Side-chain preferences of a nanobody directed at a Flavobacterium DUF7674 protein

A tyrosine in a loop, close to a patch of aliphatic helix residues, was the most distinctive feature of the site examined on the target, a DUF7674 domain-containing protein from Flavobacterium. The binder was a nanobody of 113 residues. Structures and outcomes alike were computed, with the effect of each mutation inferred from the predicted interface and never measured.

Target sequence: MPFLKHSIETNTLRLAEITKHCLRQKKISRINKCFAIAEKHLTEGNTAVKNAISNIFLFSVSTFIEIQHQYKVTQLLPENLLAEYHKQINTSGI

Starting nanobody: QVQLVESGGGLVQPGRSLRLSCAASGYPFALVRMAWYRQAPGKQRELVASISSSGSTNYADSVKGRFTISRDNGKNTVYLQMNSLKPEDTAVYYCNVYDGDYWGQGTQVTVSS

Modelled complex:
């Protein structure tokens, strides 16, 4: 794969698309790995990385899971992503 | 279709231990957060413990330090080790996927002299 300039936002969008692809294909091990990568960035990243995971990755992937109606988002997320998801739905009033 | 079969309940004296097991089928078990709940007579069902697909655990305050949730993804089984049992732990115990809508019969745990 040729190397491209990678913004935090571009890399985060790519992780979200890979995660959604793995969810469509029901590749359990790869889904769990994608969530583990996102979880690590949410907990260990700087503010810009944390915001990208919350606002891009989590929003995109949680919306996809909700639309698929196979799982509840709360059933799939690791702990820190789950806590962030709860903050988002409580803040939005939904 | 989802099936959940709880086992391991019984009558025990205070201070003793029990280990509950739950065989789950009809799920991609390794993908989902699993949980134990309990319901005492006349009370609402409450979350006791949960365990994520990666093994991260959470516990109700009333059971922290006494109960341990674990999972074996190879056997599609979740466990609850219950130590230092108290009369207040008396309930029917249910396993489920976290936030699940489908319930098995549960297993009765009675802690009494």
């Amino acid at each position: 794969m040729p190397f491209l300039k990678h913004s935090i936002e571009t890399n985060t969008l790519r992780l979200a698309e890979i995660t959604k692809h793995c969810l469509r294909q029901k590749k359990i091990s790869r889904i769990n790995k994608c969530f583990a990568i996102a979880e690590k960035h949410l907990t260990e990243g700087n503010t810009a990385v944390k915001n990208a995971i919350s606002n891009i990755f989590l929003f995109s992937v949680s919306t996809f899971i909700e639309i698929q109606h196979q799982y509840k988002v709360t059933q799939l997320l690791p702990e820190n992503l789950l806590a962030e998801y709860h903050k988002q739905i409580n803040t939005s009033g939904i | 279709q989802v099936q959940l079969v709880e086992s391991g309940g019984g009558l025990v004296q205070p201070g003793r231990s029990l280990r509950l097991s739950c065989a789950a089928s009809g799920y991609p078990f390794a993908l989902v957060r699993m949980a134990w709940y309990r319901q005492a007579p006349g009370k609402q069902r409450e979350l006791v413990a949960s365990i994520s697909s990666s093994g991260s655990t959470n516990y109700a305050d009333s059971v922290k330090g006494r109960f341990t949730i674990s999972r074996d993804n190879g056997k599609n089984t979740v466990y609850l080790q219950m130590n230092s049992l108290k009369p207040e732990d008396t309930a029917v115990y249910y396993c489920n996927v976290y936030d699940g809508d489908y319930w098995g019969q549960g297993t009765q745990v009675t802690v009494s002299s």

Numbering runs sequentially along each chain and follows no antibody scheme. All mutations were made in the binder, and each step was compared with the parent sequence, the best design up to that point.

1. For L31Y, predicted binding deteriorated sharply, and the starting design remained the parent. The binder's Leu31, in CDR1, had nestled among the target's Ile28, Ile31, Tyr71 and Leu76. With tyrosine there, the nanobody could not be placed reliably. A rigid ring bearing a hydroxyl was probably a poor fit for this hydrophobic pocket.

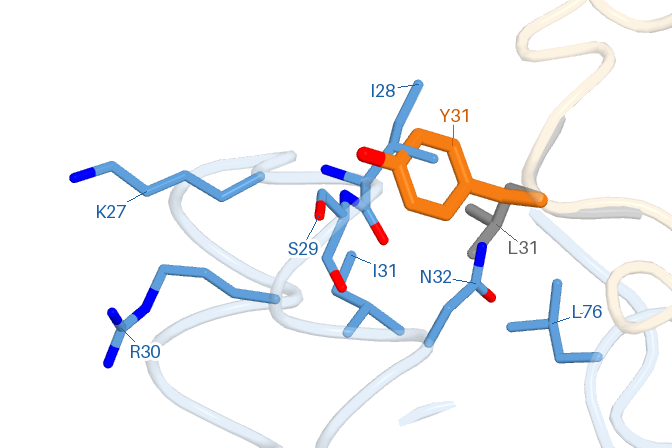
L31Y overlaid on the parent's pose near target Ile28, Ile31 and Leu76, with the old side chain gray, the new one orange and target residues blue. In every panel, a dashed line is a polar contact in that particular model; the text goes by what most predictions agree on, which may be fewer bonds.

2. The L31Y+S53G mutant looked like a large step backward in the prediction and had no dependable binding mode. Glycine removed the CDR2 hydroxyl that had hydrogen-bonded to the target's Asn32. Since L31Y alone was already so damaging, the value of that bond could not be judged.

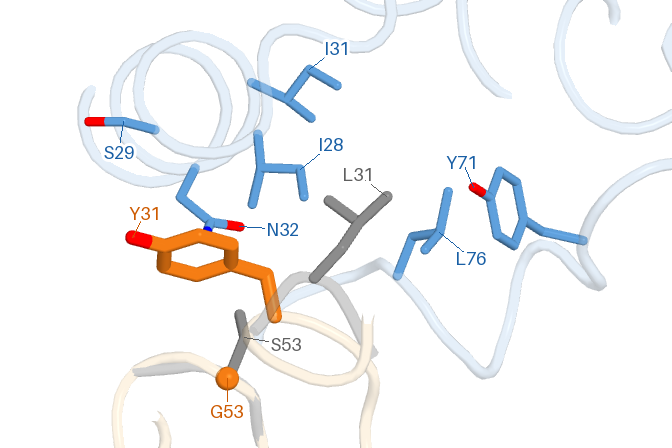
L31Y+S53G overlaid on the parent's pose near target Ile28, Asn32 and Tyr71.

3. With Y98H, the nanobody was expected to bind far more weakly than the parent sequence, and its placement became uncertain. Tyr98, in CDR3, had rested against the target's Thr74 while its backbone hydrogen-bonded to Gln75. Histidine could in principle make the same backbone bond, so its smaller, more polar ring was the likelier cause.

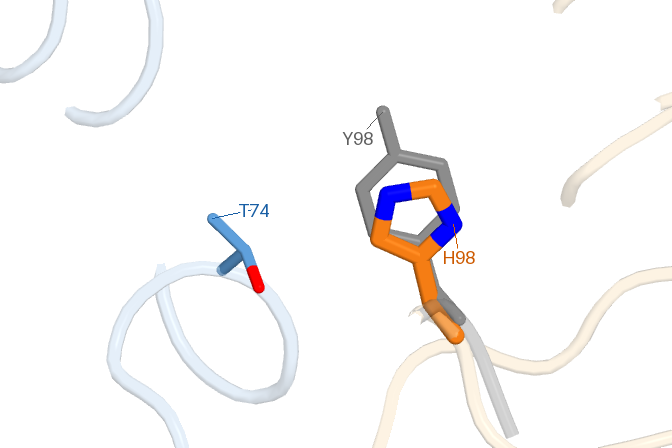
Y98H beside target Thr74.

4. For S54V+G100S, predicted binding improved, and the double mutant became the parent sequence. Ser54, in CDR2, had made no lasting contact, whereas valine lay against the target's Asn32 and Pro78. Position 100, in CDR3, only grazed the target's Gln75 before and after. The new nonpolar contact was a plausible source of the gain, although the mutations were not separated.

Neighbouring contacts shifted as well. The binder's Ser56 gained a hydrogen bond to the backbone of the target's Glu79, while Asn58 lost its bond to that residue. The binder's Asp99 took over from Asp101 the salt bridge to the target's Lys72, and the binder's Val97 no longer rested on the target's Gln75.

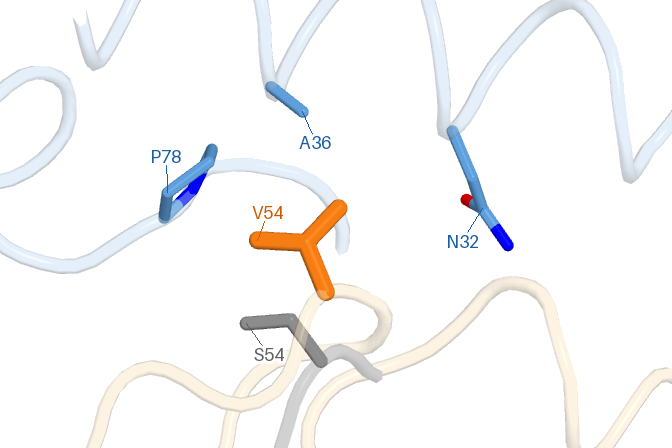
S54V with target Asn32, Ala36 and Pro78.

5. The L31Y mutant of the new parent looked much weaker in the prediction, with no settled orientation. The mutations carried forward evidently did not compensate for removing leucine from the pocket beside the target's Ile28 and Leu76.

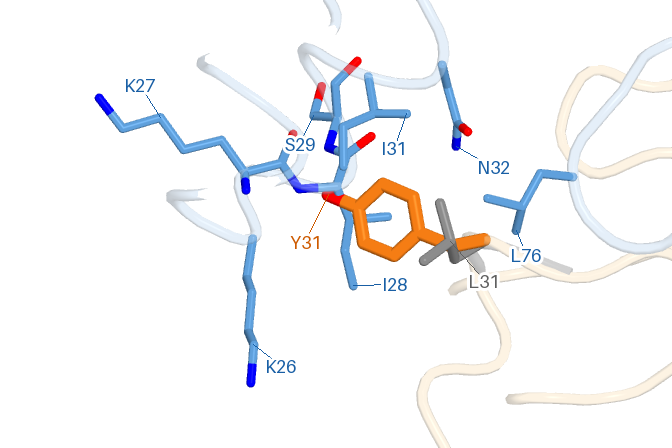
L31Y overlaid on the parent's pose near target Ile28, Ile31 and Leu76.

6. With L31I+D99E, predicted binding fell far below that of the parent sequence, and no trustworthy complex emerged. Both mutations preserved chemistry but altered shape. Isoleucine branches closer to the backbone than leucine. Glutamate reaches farther than Asp99, which had paired with the target's Lys72, hydrogen-bonded to Thr74, and made backbone bonds to Lys72 and Gln75. Either mismatch could have been responsible.

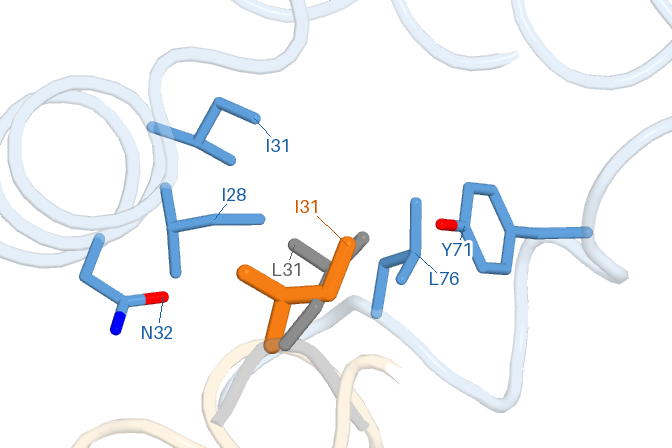
L31I among target Ile28, Ile31, Tyr71 and Leu76.

7. For S56A+T57K, computed binding deteriorated severely and the docking became unreliable. Alanine lacked the hydroxyl with which Ser56 could bond to the backbone of the target's Glu79. Thr57, also in CDR2, had only brushed that glutamate. Any attraction between it and the new lysine was apparently insufficient, though neither mutation was tested alone.

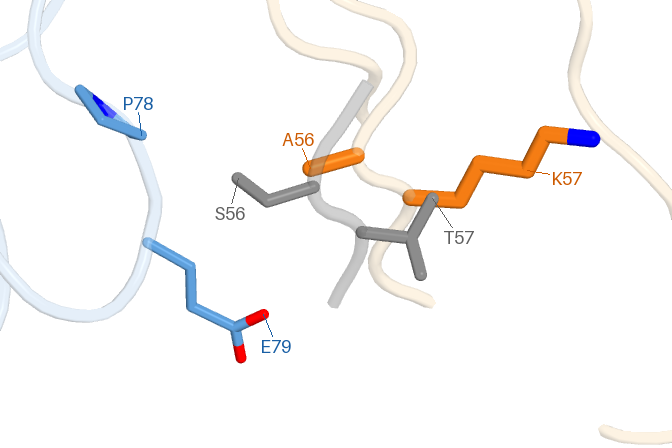
S56A+T57K beside target Pro78 and Glu79.

8. The R33L mutant looked like a major setback in the model, which found no convincing placement for it. Arg33, in CDR1, had lain along the target's Gln75, shared a main-chain hydrogen bond with it, bonded to the backbone of Leu77 and formed a salt bridge with Glu79. Leucine offers neither charge nor side-chain hydrogen-bond donors, which probably explained the loss.

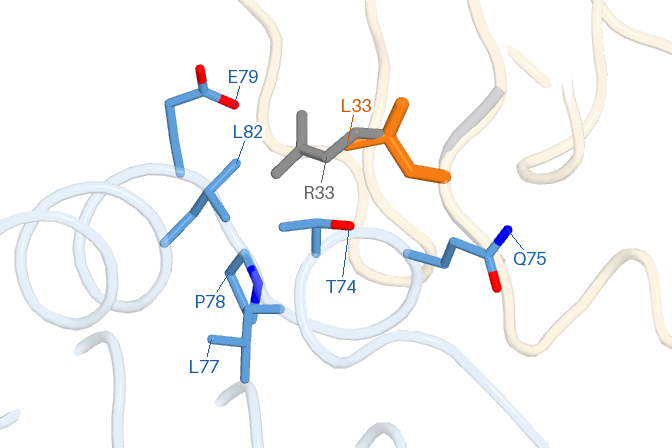
R33L overlaid on the parent's pose near target Gln75, Leu77 and Glu79.

9. With V32S+S100Q, the nanobody was predicted to bind much less well than the parent sequence, and its position was left unresolved. The binder's Val32, in CDR1, had leaned on the target's Tyr71, and a small polar serine would cover that ring poorly. Glutamine also added bulk where Ser100 had scarcely reached the target's Gln75, so the cause remained ambiguous.

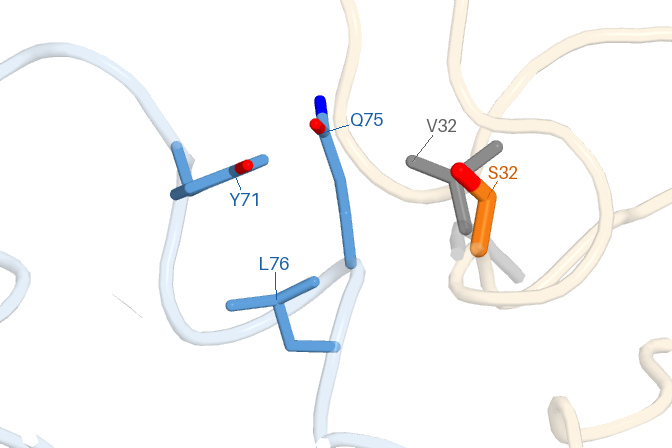
V32S near target Tyr71, Gln75 and Leu76.

10. For N58A, predicted binding persisted essentially unchanged, and the parent sequence was retained. Asn58, in CDR2, had sat against the target's Glu79, which alanine hardly reached. Having lost its hydrogen bond in step 4, the asparagine seemed to contribute little.

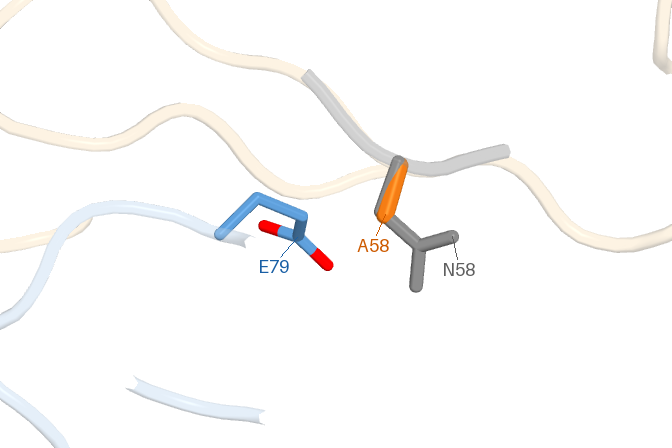
N58A beside target Glu79.

11. The L31E mutant looked far poorer in the prediction and adopted no credible pose. Leucine's place among the target's Ile28, Ile31, Tyr71 and Leu76 would have been costly for a carboxylate, which must shed water to enter such a pocket and would find no compensating charge in those residues.

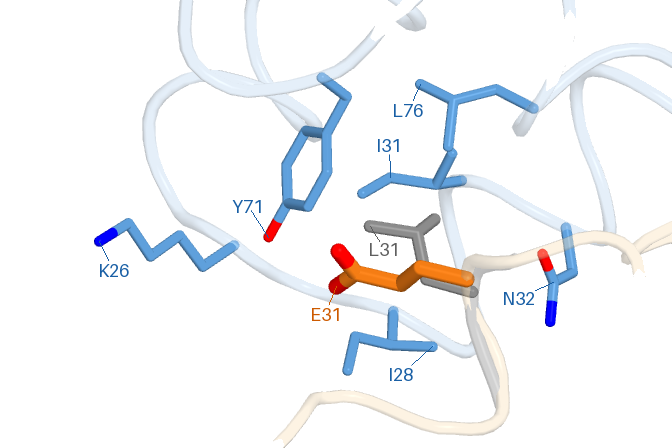
L31E overlaid on the parent's pose near target Ile28, Ile31, Tyr71 and Leu76.

12. With V32L, the nanobody was expected to bind better than the parent sequence, which it replaced. Leucine, like valine, rested on the target's Tyr71, and the adjacent binder residue Arg33 regained a hydrogen bond to the backbone of the target's Thr74, seen in the starting design. The longer side chain may have fitted the ring better and helped seat CDR1.

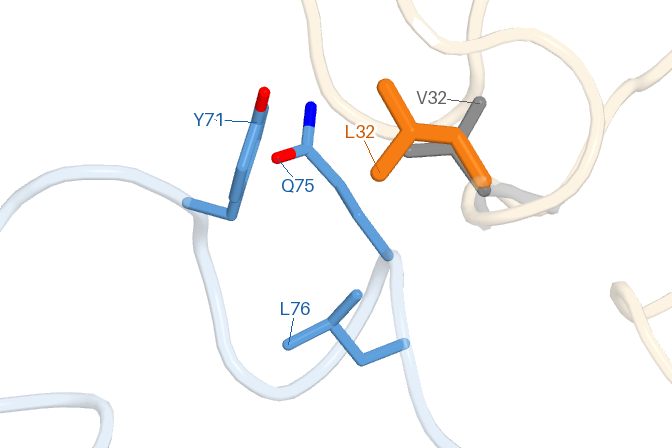
V32L near target Tyr71, Gln75 and Leu76.

13. For L31T+D99Y, modelled binding deteriorated greatly, leaving no well-defined complex. Threonine put a shorter, partly polar side chain in place of the pocket leucine, and tyrosine removed the charge with which Asp99 had engaged the target's Lys72. Both were plausible liabilities, and their effects could not be separated.

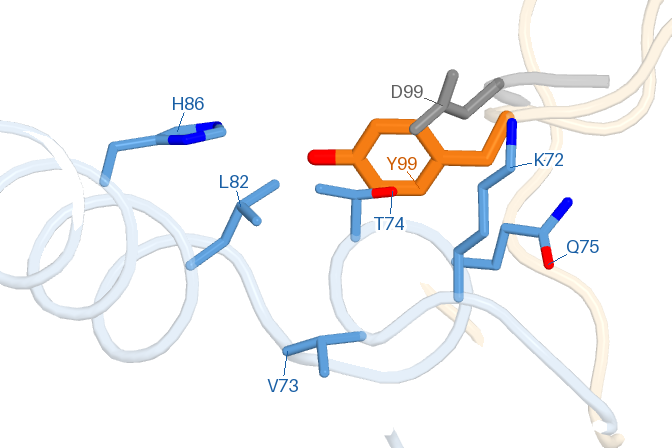
D99Y overlaid on the parent's pose near target Lys72, Thr74 and Gln75.

14. The L31Y mutant, now carrying Leu32, again looked like a large step backward in predicted binding and could not be positioned with confidence. The same result in every background suggested a mismatch with the pocket around the target's Ile31 and Leu76 itself.

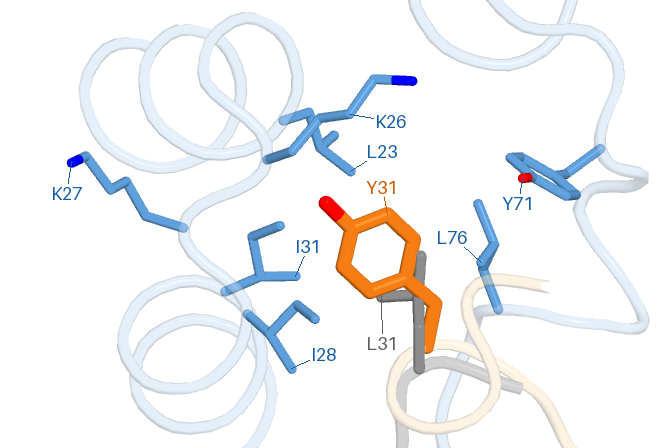
L31Y among target Ile28, Ile31, Tyr71 and Leu76.

15. With L31F+V54S, computed binding dropped far below that of the parent sequence, and the pose was uncertain. The reversion gave up the valine that had met the target's Asn32 and Pro78. Serine had been compatible with a defined complex in the starting design, so suspicion fell on the phenylalanine ring in the leucine pocket, although this was not isolated.

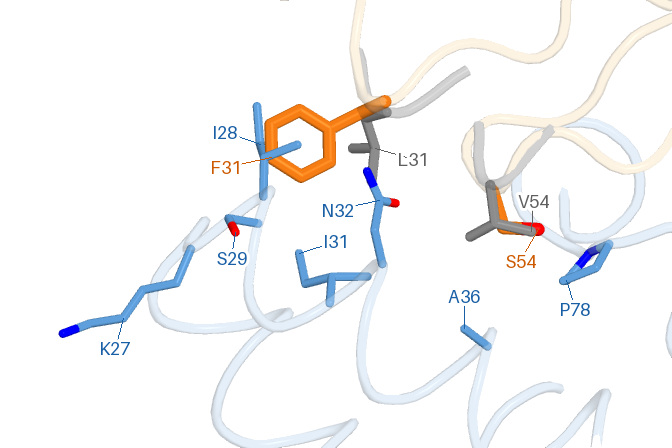
L31F+V54S overlaid on the parent's pose near target Ile28, Ile31, Asn32 and Pro78.

16. For R33K, predicted binding deteriorated steeply. Lysine kept the main-chain bond and the close contact with the target's Gln75, but lost the hydrogen bonds to the backbone of Thr74 and Leu77 and the salt bridge to Glu79. Positive charge alone therefore seemed inadequate. Arginine's longer reach and flat guanidinium group probably allowed it to serve these acceptors simultaneously.

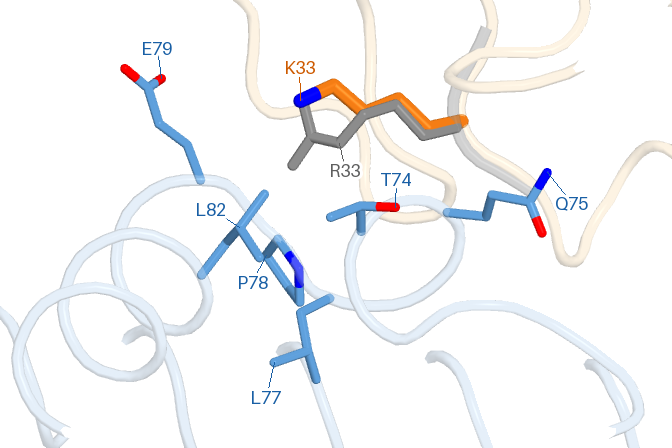
R33K with target Thr74, Gln75, Leu77 and Glu79.

17. The S52N+N58Q mutant looked far weaker in the model. Local contacts changed little, as position 52 in CDR2 still skimmed the target's Leu77 and Pro78, and position 58 still met Glu79. Elsewhere, the binder's Ala30 and Asp99 lost backbone bonds to the target's Asn32 and Gln75, respectively, and Val54 parted from the target's Pro78. The larger side chains may have shifted the nanobody, but the contacts did not reveal which mattered.

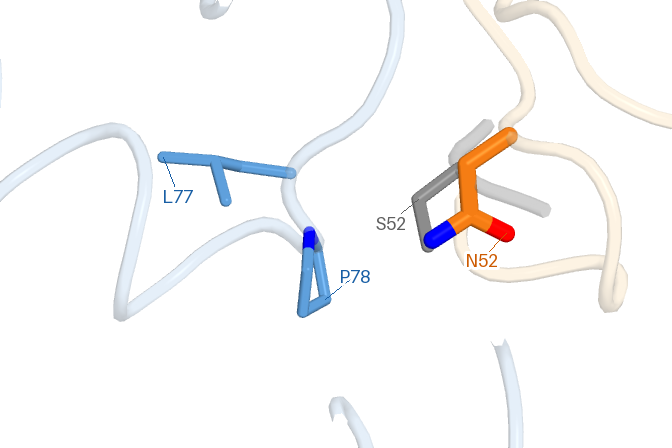
S52N beside target Leu77 and Pro78.

18. With D99S, the nanobody was predicted to bind far less well than the parent sequence and had no reliable orientation. Serine could not form the salt bridge to the target's Lys72 and might have been too short to bond to Thr74. This single mutation suggested that the aspartate side chain mattered beyond its backbone bonds.

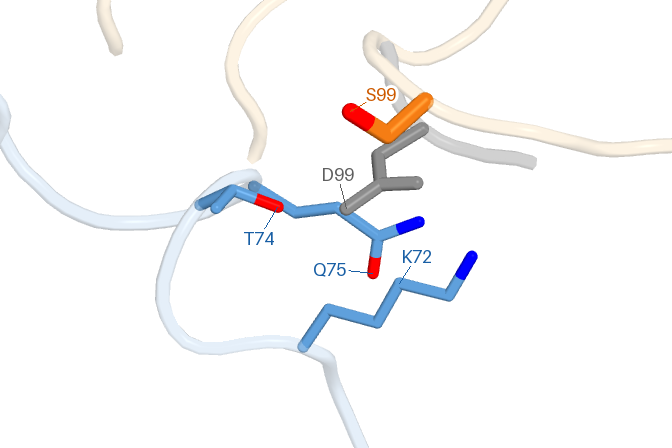
D99S with target Lys72, Thr74 and Gln75.

19. For V54I, predicted binding improved greatly, and the mutation was kept. Isoleucine preserved valine's contacts with the target's Asn32 and Pro78 and extended to Phe35, Ala36 and Glu39 along the helix. The binder's Ser52 also settled against the target's Pro78. The extra carbon appeared to fill space between helix and loop that valine had left empty.

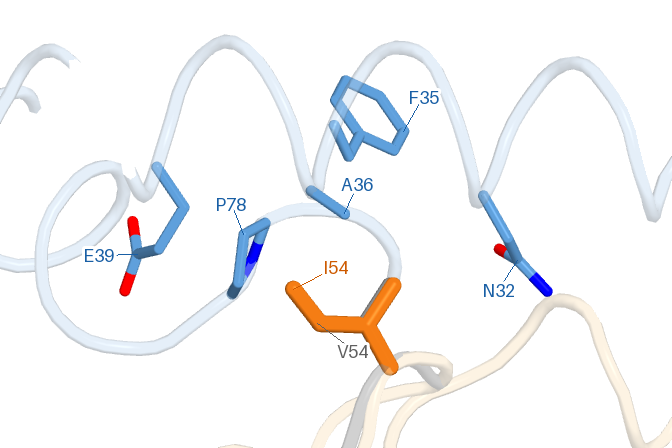
V54I among target Asn32, Phe35, Ala36, Glu39 and Pro78.

The design from step 19 was the best overall. It carried V32L+S54I+G100S relative to the start, had a confidently modelled interface and was predicted to bind far better.

Final nanobody: QVQLVESGGGLVQPGRSLRLSCAASGYPFALLRMAWYRQAPGKQRELVASISSIGSTNYADSVKGRFTISRDNGKNTVYLQMNSLKPEDTAVYYCNVYDSDYWGQGTQVTVSS

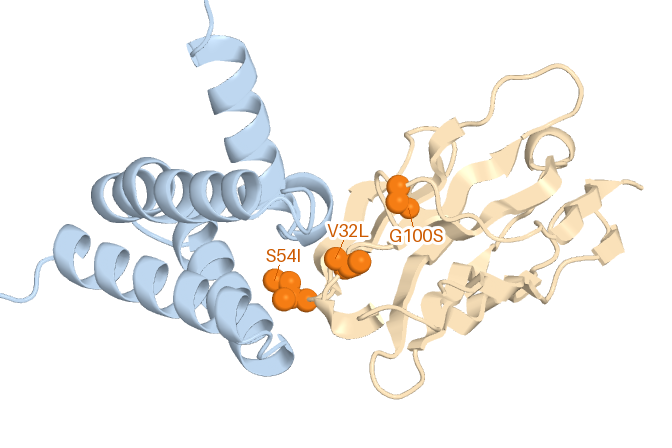
The final complex, with the target pale blue, the binder pale orange and the side chains that differ from the start as orange spheres.

The predictions favored a binder with closely fitted aliphatic side chains at positions 31, 32 and 54: leucine in the pocket formed by the target's Ile28, Ile31, Tyr71 and Leu76, leucine against its Tyr71, and isoleucine between its Phe35 and Pro78. The target's stretch from Lys72 to Glu79 called for more polar partners. These were the binder's Arg33 for its backbone and Glu79, Asp99 for its Lys72 and Thr74, and Tyr98 for the surface of Thr74. Binder position 58 tolerated alanine, while the individual contributions of Ser52, Ser53, Ser56 and Ser100 remained unresolved.

The predictions argued against tyrosine or glutamate at binder position 31, where every other replacement also fared badly, though only in combination. They likewise disfavored lysine or leucine at 33, histidine at 98 and serine at 99. The expected gains came with modestly larger nonpolar side chains at 32 and 54, while the pocket leucine and the charged anchors stayed in place.